Interviewer: The target is a ferritin-like domain-containing protein from Hyphomicrobiales: MAIQNMNDLFLYQLKDIYFAENQIVKALPKMSEKAIAPGLSEAFDAHLTETEEHVARLNRIFELIGQQPHGEECPAIEGIIEEAEELMGQIDRENTLDAALIAAAQAVEHYEITRYGTLAAWAGALGLDEVADILMQTLEEEHAADAALTDLGTDRINAASVDEIEEFKAAAG

The starting binder is a nanobody, numbered sequentially like the target: QVQLQESGGGLVQPGGSLRLSCAASGSTSRIVLMGWYRQPPGKQREWVATILRVGKPYYADSVKGRFAISRDNAKNTVYLQMNDLKPEDTAVYYCNAITPDDDSWGQGTQVTVSS

A model of the two together, with the target as the first chain:
């Protein structure tokens, strides 16, 4: 109930990201199965392995701070994933589906980048140097995953969907 | 659905060894993470070890160097080799597997280390 200090806030947000990572571990195989472009499916599979490592690192972080691994429900990640699932269920065009998958995945990555950046800074301020180092390693991996998605989106999949956008503007216009 | 069955628990003297097994059945090709947790008497369940699909292991500090987790993908089985056992290792040990649809847990196997 009460968050009375930085230690309480850090622990609460750590539990929040732990829940989020476990949800992402469940979501990535489903996204990989739906991806049409081989490079996109491969990117999701590679990131799944990284996300498994992130969960294992969080288990270690909990141990380092004398706490049991435990998730607090994260409405933000649940909303991002739920919106993505609803949208993907409505899309028939292959290139449009891949574009939606990339957009959903990047929303997830930027949520994680924000949380890990904050957690790493708080861990440093709390004098938890090993914890901060572990969190920074995960943050770097999340940045790399986001960059890979940007490359896939701007080069192939989003470019293929641009013709559909131009058709829309012409019809509206 | 994945069903998990642990085995290999028992009574052992301090310094002894046990090997726990966790056999997975059902939709085993969808398993992402597997691991071991334990619940000491009167305490909350605690993490022991995790193994990734690619076989990379992670350990709690309290068991590092004494326990080894491994998996045999052909048998859909994960193992926990426990060496140099101590009274504080006494617990019910649970196998866990994460799939895209839910978290699966075994029923547990009792490990008792007593002098």
């Amino acid at each position: 109930m009460a968050i009375q200090n930085m230690n309480d806030l850090f622990l609460y947000q750590l539990k929040d990201i732990y829940f989020a990572e476990n949800q992402i571990v469940k979501a990535l195989p489903k996204m990989s199965e739906k991806a049409i472009a081989p490079g996109l499916s491969e990117a999701f599979d590679a990131h799944l392995t990284e996300t498994e490592e992130h969960v294992a690192r969080l288990n270690r972080i909990f141990e380092l701070i004398g706490q049991q691994p435990h998730g607090e429900e994260c409405p933000a990640i649940e909303g991002i994933i739920e919106e993505a699932e609803e949208l993907m269920g409505q899309i028939d065009r292959e290139n449009t589906l891949d574009a939606a998958l990339i957009a959903a995945a990047q929303a997830v990555e930027h949520y994680e980048i924000t949380r890990y950046g904050t957690l790493a800074a708080w861990a440093g301020a709390l004098g938890l140097d090993e914890v901060a180092d572990i969190l920074m390693q995960t943050l770097e991996e999340e940045h790399a995953a986001d960059a890979a998605l940007t490359d896939l989106g701007t080069d192939r999949i989003n470019a293929a969907s641009v013709d559909e956008i131009e058709e829309f503007k012409a019809a509206a216009g | 659905q994945v069903q998990l069955q642990e085995s290999g628990g028992g009574l052992v003297q301090p310094g002894g060894s046990l090997r726990l097994s966790c056999a997975a059945s059902g939709s085993t090709s969808r398993i992402v993470l597997m691991g071991w947790y334990r619940q000491p008497p009167g305490k909350q369940r605690e993490w022991v070890a995790t193994i990734l699909r690619v076989g990379k292991p992670y350990y709690a500090d309290s068991v590092k160097g004494r326990f080894a987790i491994s998996r045999d993908n052909a048998k859909n089985t994960v193992y926990l080799q426990m060496n140099d056992l101590k009274p504080e290792d006494t617990a019910v040990y649970y196998c866990n597997a994460i799939t895209p649809d839910d978290d699966s847990w075994g029923q547990g196997t009792q490990v008792t280390v007593s002098s």

Designer: All structures and binding outcomes here are computed predictions, not measurements.

Interviewer: Suppose the binder has threonine in place of Val32, which touches target Val25, Leu48 and Glu52. What happens to binding?

Designer: It likely improves, making this our reference, the best design so far. Threonine keeps those partners, though binder Trp47 loses target Arg60 and binder Thr50 loses target Ala56. A valine-sized side chain with a hydroxyl may suit this partly polar patch.

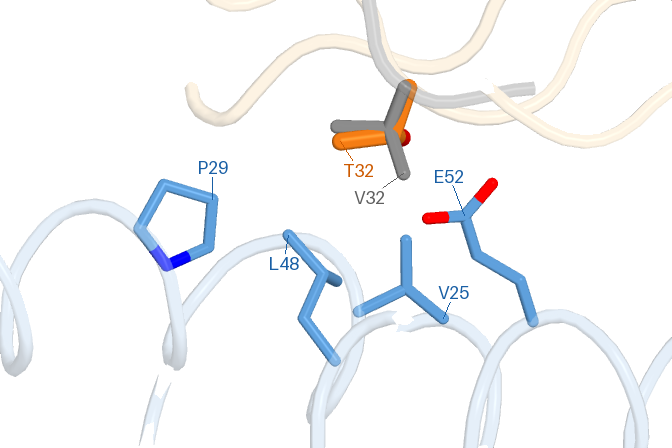
Threonine (orange) in place of Val32 (gray), with target Val25, Pro29, Leu48 and Glu52 (blue). The close-ups each come from a single predicted structure, whose polar contacts are dashed; the text counts only contacts that most of the models share.

Interviewer: Can you tell me whether serine in place of Thr99, which grazes target Lys26, improves affinity?

Designer: Yes, predicted affinity improves, and this becomes the reference. Serine also just brushes Lys26. Binder Trp47 regains target Arg60, while binder Asp61 stops packing against target Glu63. The contacts offer no clear explanation.

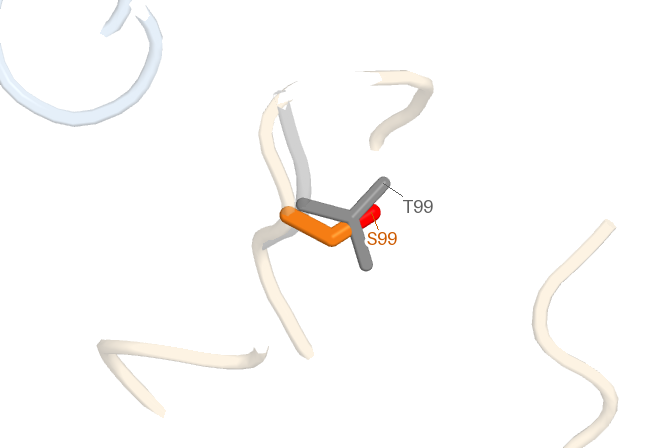
Serine in place of Thr99, with no target residue close enough to draw.

Interviewer: Take glutamate in place of Leu52, tyrosine in place of Arg53 and glutamate in place of Ser99. The leucine meets target Glu52 and Glu53, the arginine has a backbone hydrogen bond with Glu52, and the serine grazes Lys26. Does binding rise?

Designer: It doesn't; predicted binding falls sharply, with no reliable pose. Adding negative charge beside an acidic helix may cause repulsion, but no single mutation can be blamed.

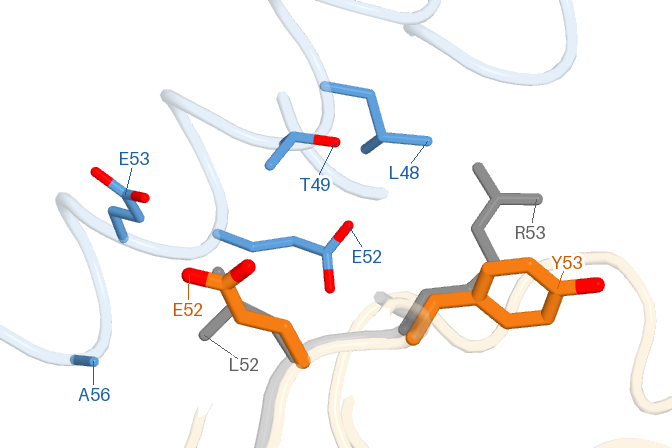
Glutamate in place of Leu52 and tyrosine in place of Arg53, overlaid on the reference pose, with target Leu48, Thr49, Glu52, Glu53 and Ala56.

Interviewer: What does serine in place of Asp102, which skims target Lys26, do to binding?

Designer: It weakens predicted binding. Serine skims Lys26 too, so the loss may reflect longer-range attraction between the aspartate and that lysine.

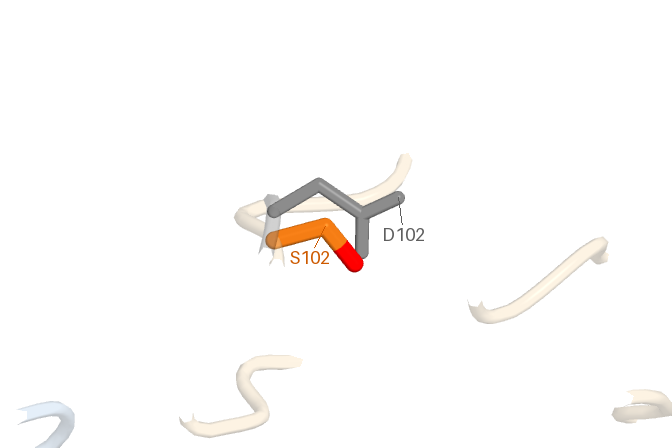
Serine in place of Asp102, with no target residue within drawing range.

Interviewer: Binder Arg30 forms a salt bridge with target Glu33, while binder Leu33 and Leu52 together cover target Glu52, Glu53 and Val55. Is binding preserved with serine in place of Arg30, arginine in place of Leu33 and lysine in place of Leu52?

Designer: No, it's predicted to be greatly reduced, and no convincing pose emerges. Removing a salt bridge and putting charges at packing positions could both contribute.

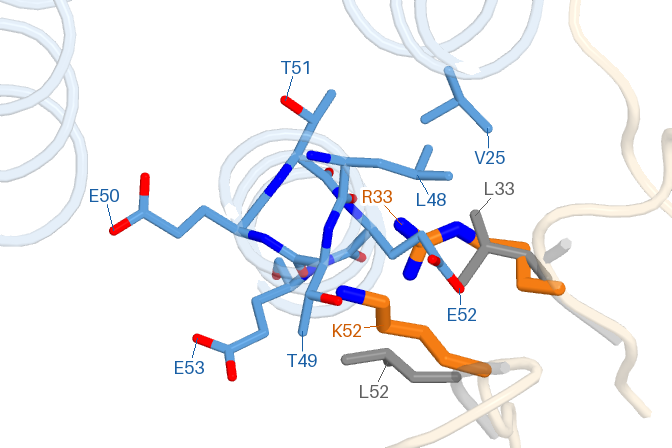
Lysine in place of Leu52 and arginine in place of Leu33, overlaid on the reference pose, with target Val25 and Leu48 through Glu53.

Interviewer: Does tryptophan in place of Ile98, which rests against target Lys26, compromise recognition?

Designer: Yes, predicted recognition suffers badly. The binder adopts a different pose, with tryptophan against target Leu139 and His143. The ring may be too bulky for the original site.

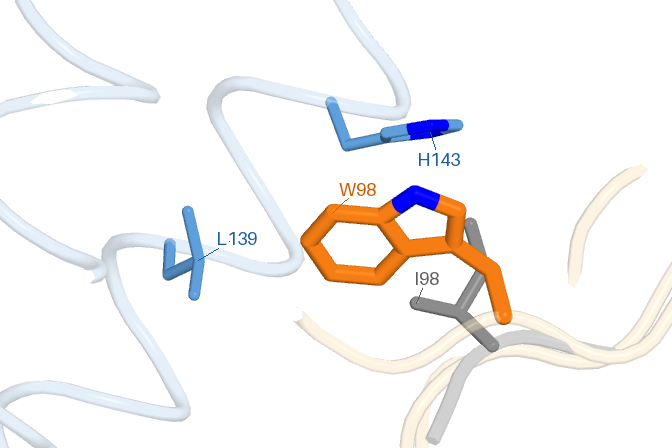
Tryptophan in place of Ile98, with the reference overlaid on the new pose, beside target Leu139 and His143.

Interviewer: Suppose the only mutation is serine in place of Arg30, the partner of target Glu33. What happens?

Designer: Binding probably weakens greatly. Serine finds no lasting partner, the pose shifts, and binder Thr32, Trp47 and Val54 lose target Glu52, Arg60 and Thr49, respectively. The salt bridge may help orient the reference.

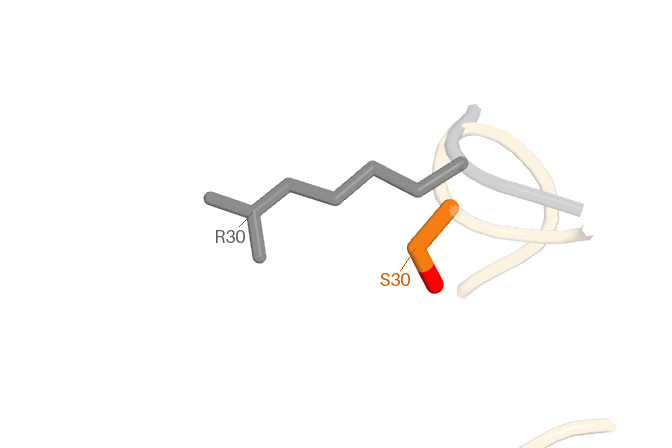
Serine in place of Arg30, with the reference overlaid on the new pose and no target residue close enough to draw.

Interviewer: Does glutamate in place of Asp101, which has no stable target contact, improve affinity?

Designer: No, predicted affinity is about level, so the reference stays. Glutamate also lacks a partner and keeps the charge, which may be why.

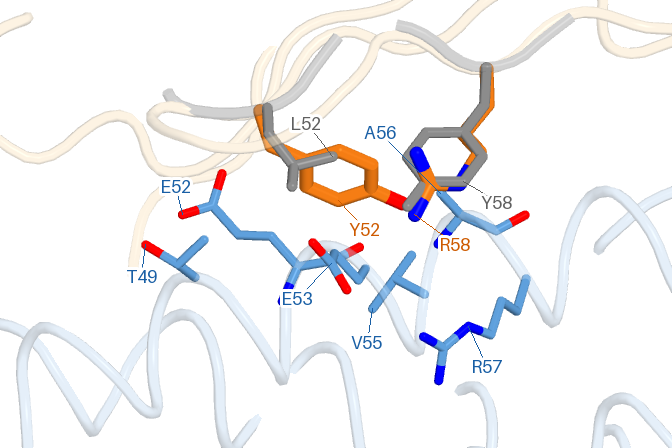
Tyrosine in place of Leu52 and arginine in place of Tyr58, overlaid on the reference pose, with target Thr49, Glu52, Glu53, Val55, Ala56 and Arg57.



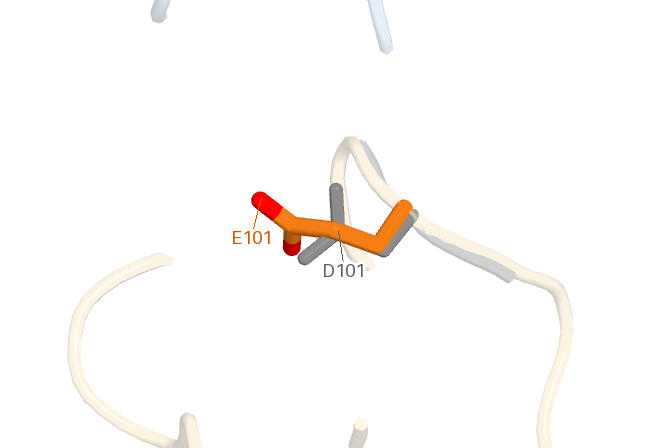
Glutamate in place of Asp101, with no target residue within drawing range.

Interviewer: The trial just before that one has tyrosine in place of Leu52, arginine in place of Tyr58 and lysine in place of Asp103. The old leucine and tyrosine cover target Glu52, Glu53 and Ala56, and the aspartate pairs with target Lys26. Does binding rise?

Designer: It doesn't; predicted binding drops steeply, leaving the pose uncertain. Disturbed packing and lysine facing lysine are plausible causes that this trial cannot separate.

Interviewer: What does tryptophan in place of Thr32, which touches target Val25, Leu48 and Glu52, do?

Designer: It greatly weakens predicted binding, with no dependable pose. Valine and threonine both fit, suggesting room for only a compact side chain.

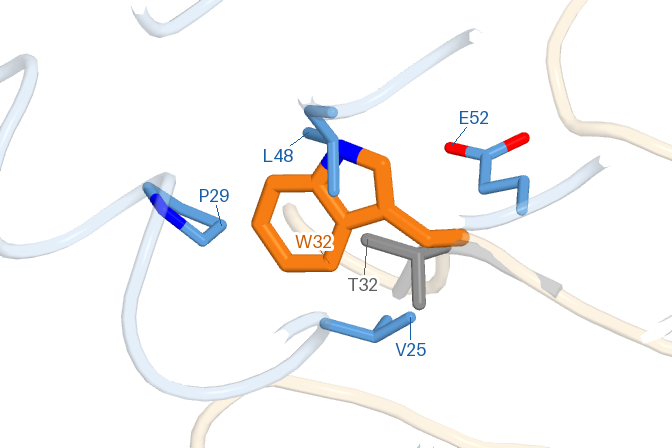
Tryptophan in place of Thr32, with target Val25, Pro29, Leu48 and Glu52.

Interviewer: Is binding preserved with just arginine in place of Leu33, which lies against target Glu52 and Val55?

Designer: No, it's predicted to fall sharply, and the pose is unresolved. Despite the nearby glutamate, this spot seems to need hydrophobic packing more than an opposite charge.

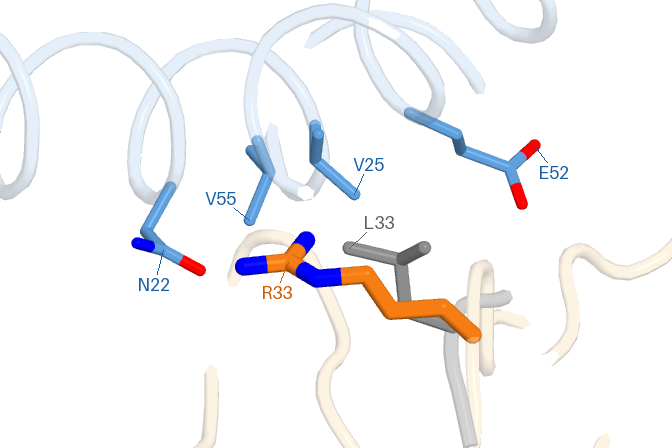
Arginine in place of Leu33, overlaid on the reference pose, with target Asn22, Val25, Glu52 and Val55.

Interviewer: Does serine in place of Val54, which touches target Thr49, compromise recognition?

Designer: Yes, severely, in the prediction. Serine holds no stable contact and binder Trp47 loses target Arg60, although binder Arg53 gains contacts with target Leu48, Thr49 and Glu52. Those apparently cannot replace valine's nonpolar packing.

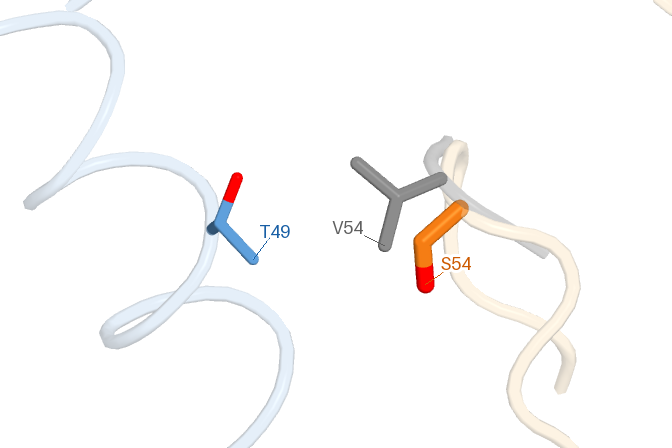
Serine in place of Val54, with target Thr49.

Interviewer: Suppose we have valine in place of Thr28, isoleucine in place of Leu33 and histidine in place of Arg53. The threonine has no regular partner, the leucine meets target Glu52 and Val55, and the arginine has its backbone hydrogen bond with Glu52. What happens?

Designer: Binding likely improves, and all three enter the reference. Val28 stays unengaged and Ile33 keeps leucine's partners. His53 retains the backbone bond, adds another hydrogen bond to target Glu52, and nestles against Leu48, Thr49 and Glu52. Binder Thr32 loses target Glu52, and binder Trp47 loses target Pro69. Histidine's fit may help, but its contribution isn't isolated.

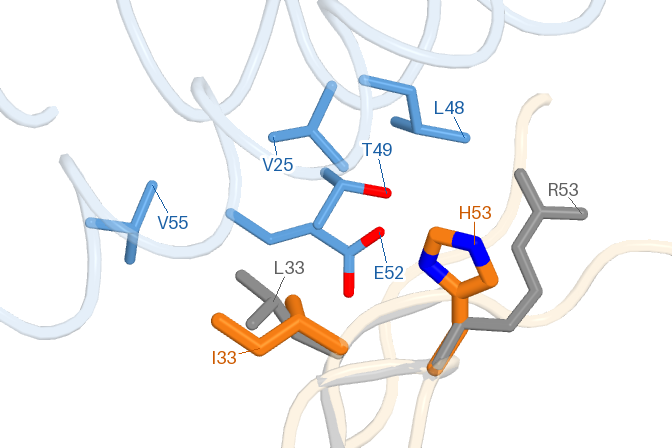
Histidine in place of Arg53 and isoleucine in place of Leu33, with target Val25, Leu48, Thr49, Glu52 and Val55.

Interviewer: Can you tell me whether alanine in place of Met34, which has no lasting target contact, improves affinity?

Designer: Yes, predicted affinity improves, and the reference takes this mutation. Alanine has no partner either, but neighbouring Ile33 gains a backbone hydrogen bond with target Glu52. The smaller side chain may let the loop settle differently.

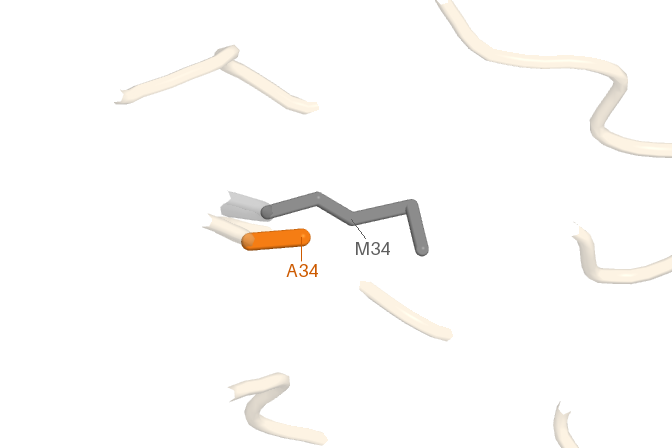
Alanine in place of Met34, with no target residue close enough to draw.

Interviewer: Say whether aspartate in place of Pro100, which sits against target Pro29 and Lys30, raises binding.

Designer: It doesn't; predicted binding is about flat, so proline stays. Aspartate only brushes target Lys26. Attraction to nearby lysines might offset the lost packing.

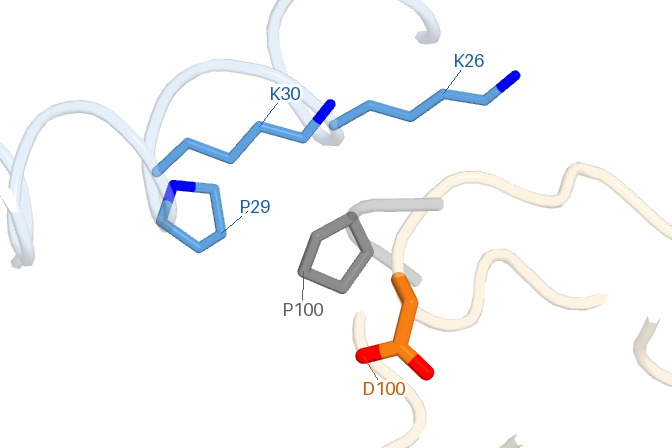
Aspartate in place of Pro100, with target Lys26, Pro29 and Lys30.

Interviewer: Which design is best overall?

Designer: The one carrying Val28, Thr32, Ile33, Ala34, His53 and Ser99. It has a confidently modelled interface and is predicted to bind far better than the start: QVQLQESGGGLVQPGGSLRLSCAASGSVSRITIAGWYRQPPGKQREWVATILHVGKPYYADSVKGRFAISRDNAKNTVYLQMNDLKPEDTAVYYCNAISPDDDSWGQGTQVTVSS

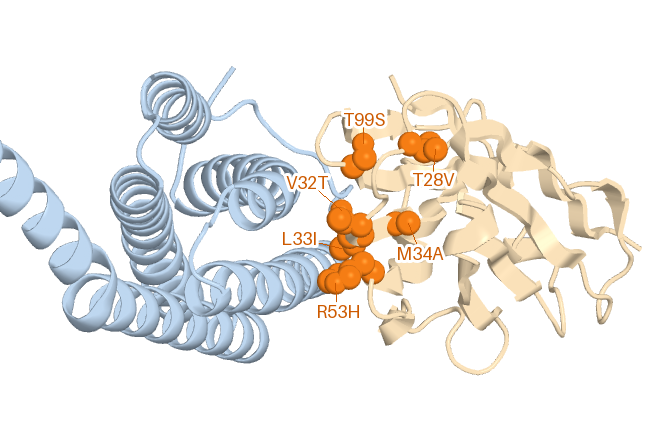
The final complex, with the target pale blue, the binder pale orange and the changed side chains as orange spheres.

Interviewer: What does this target want from a binder?

Designer: The predictions favor close packing and hydrogen bonds around target Glu52. On the binder, that means a compact residue at 32, aliphatic ones at 33 and 52, and alanine at 34. Histidine fits at 53, though 52 and 53 never change alone. Binder Tyr37 and Thr50 hydrogen-bond to target Asn59, with binder Trp47 packed alongside, while binder Lys56 and Asp61 pair with target Glu53 and Arg60. Binder Ile98 covers target Asn22, Val25 and Lys26.

They also favor keeping binder Arg30, Val54 and Asp102, although none is a firm contact in the final model. They disfavor tryptophan at 32 or 98, and arginine at 33, even with an acidic target residue beside it.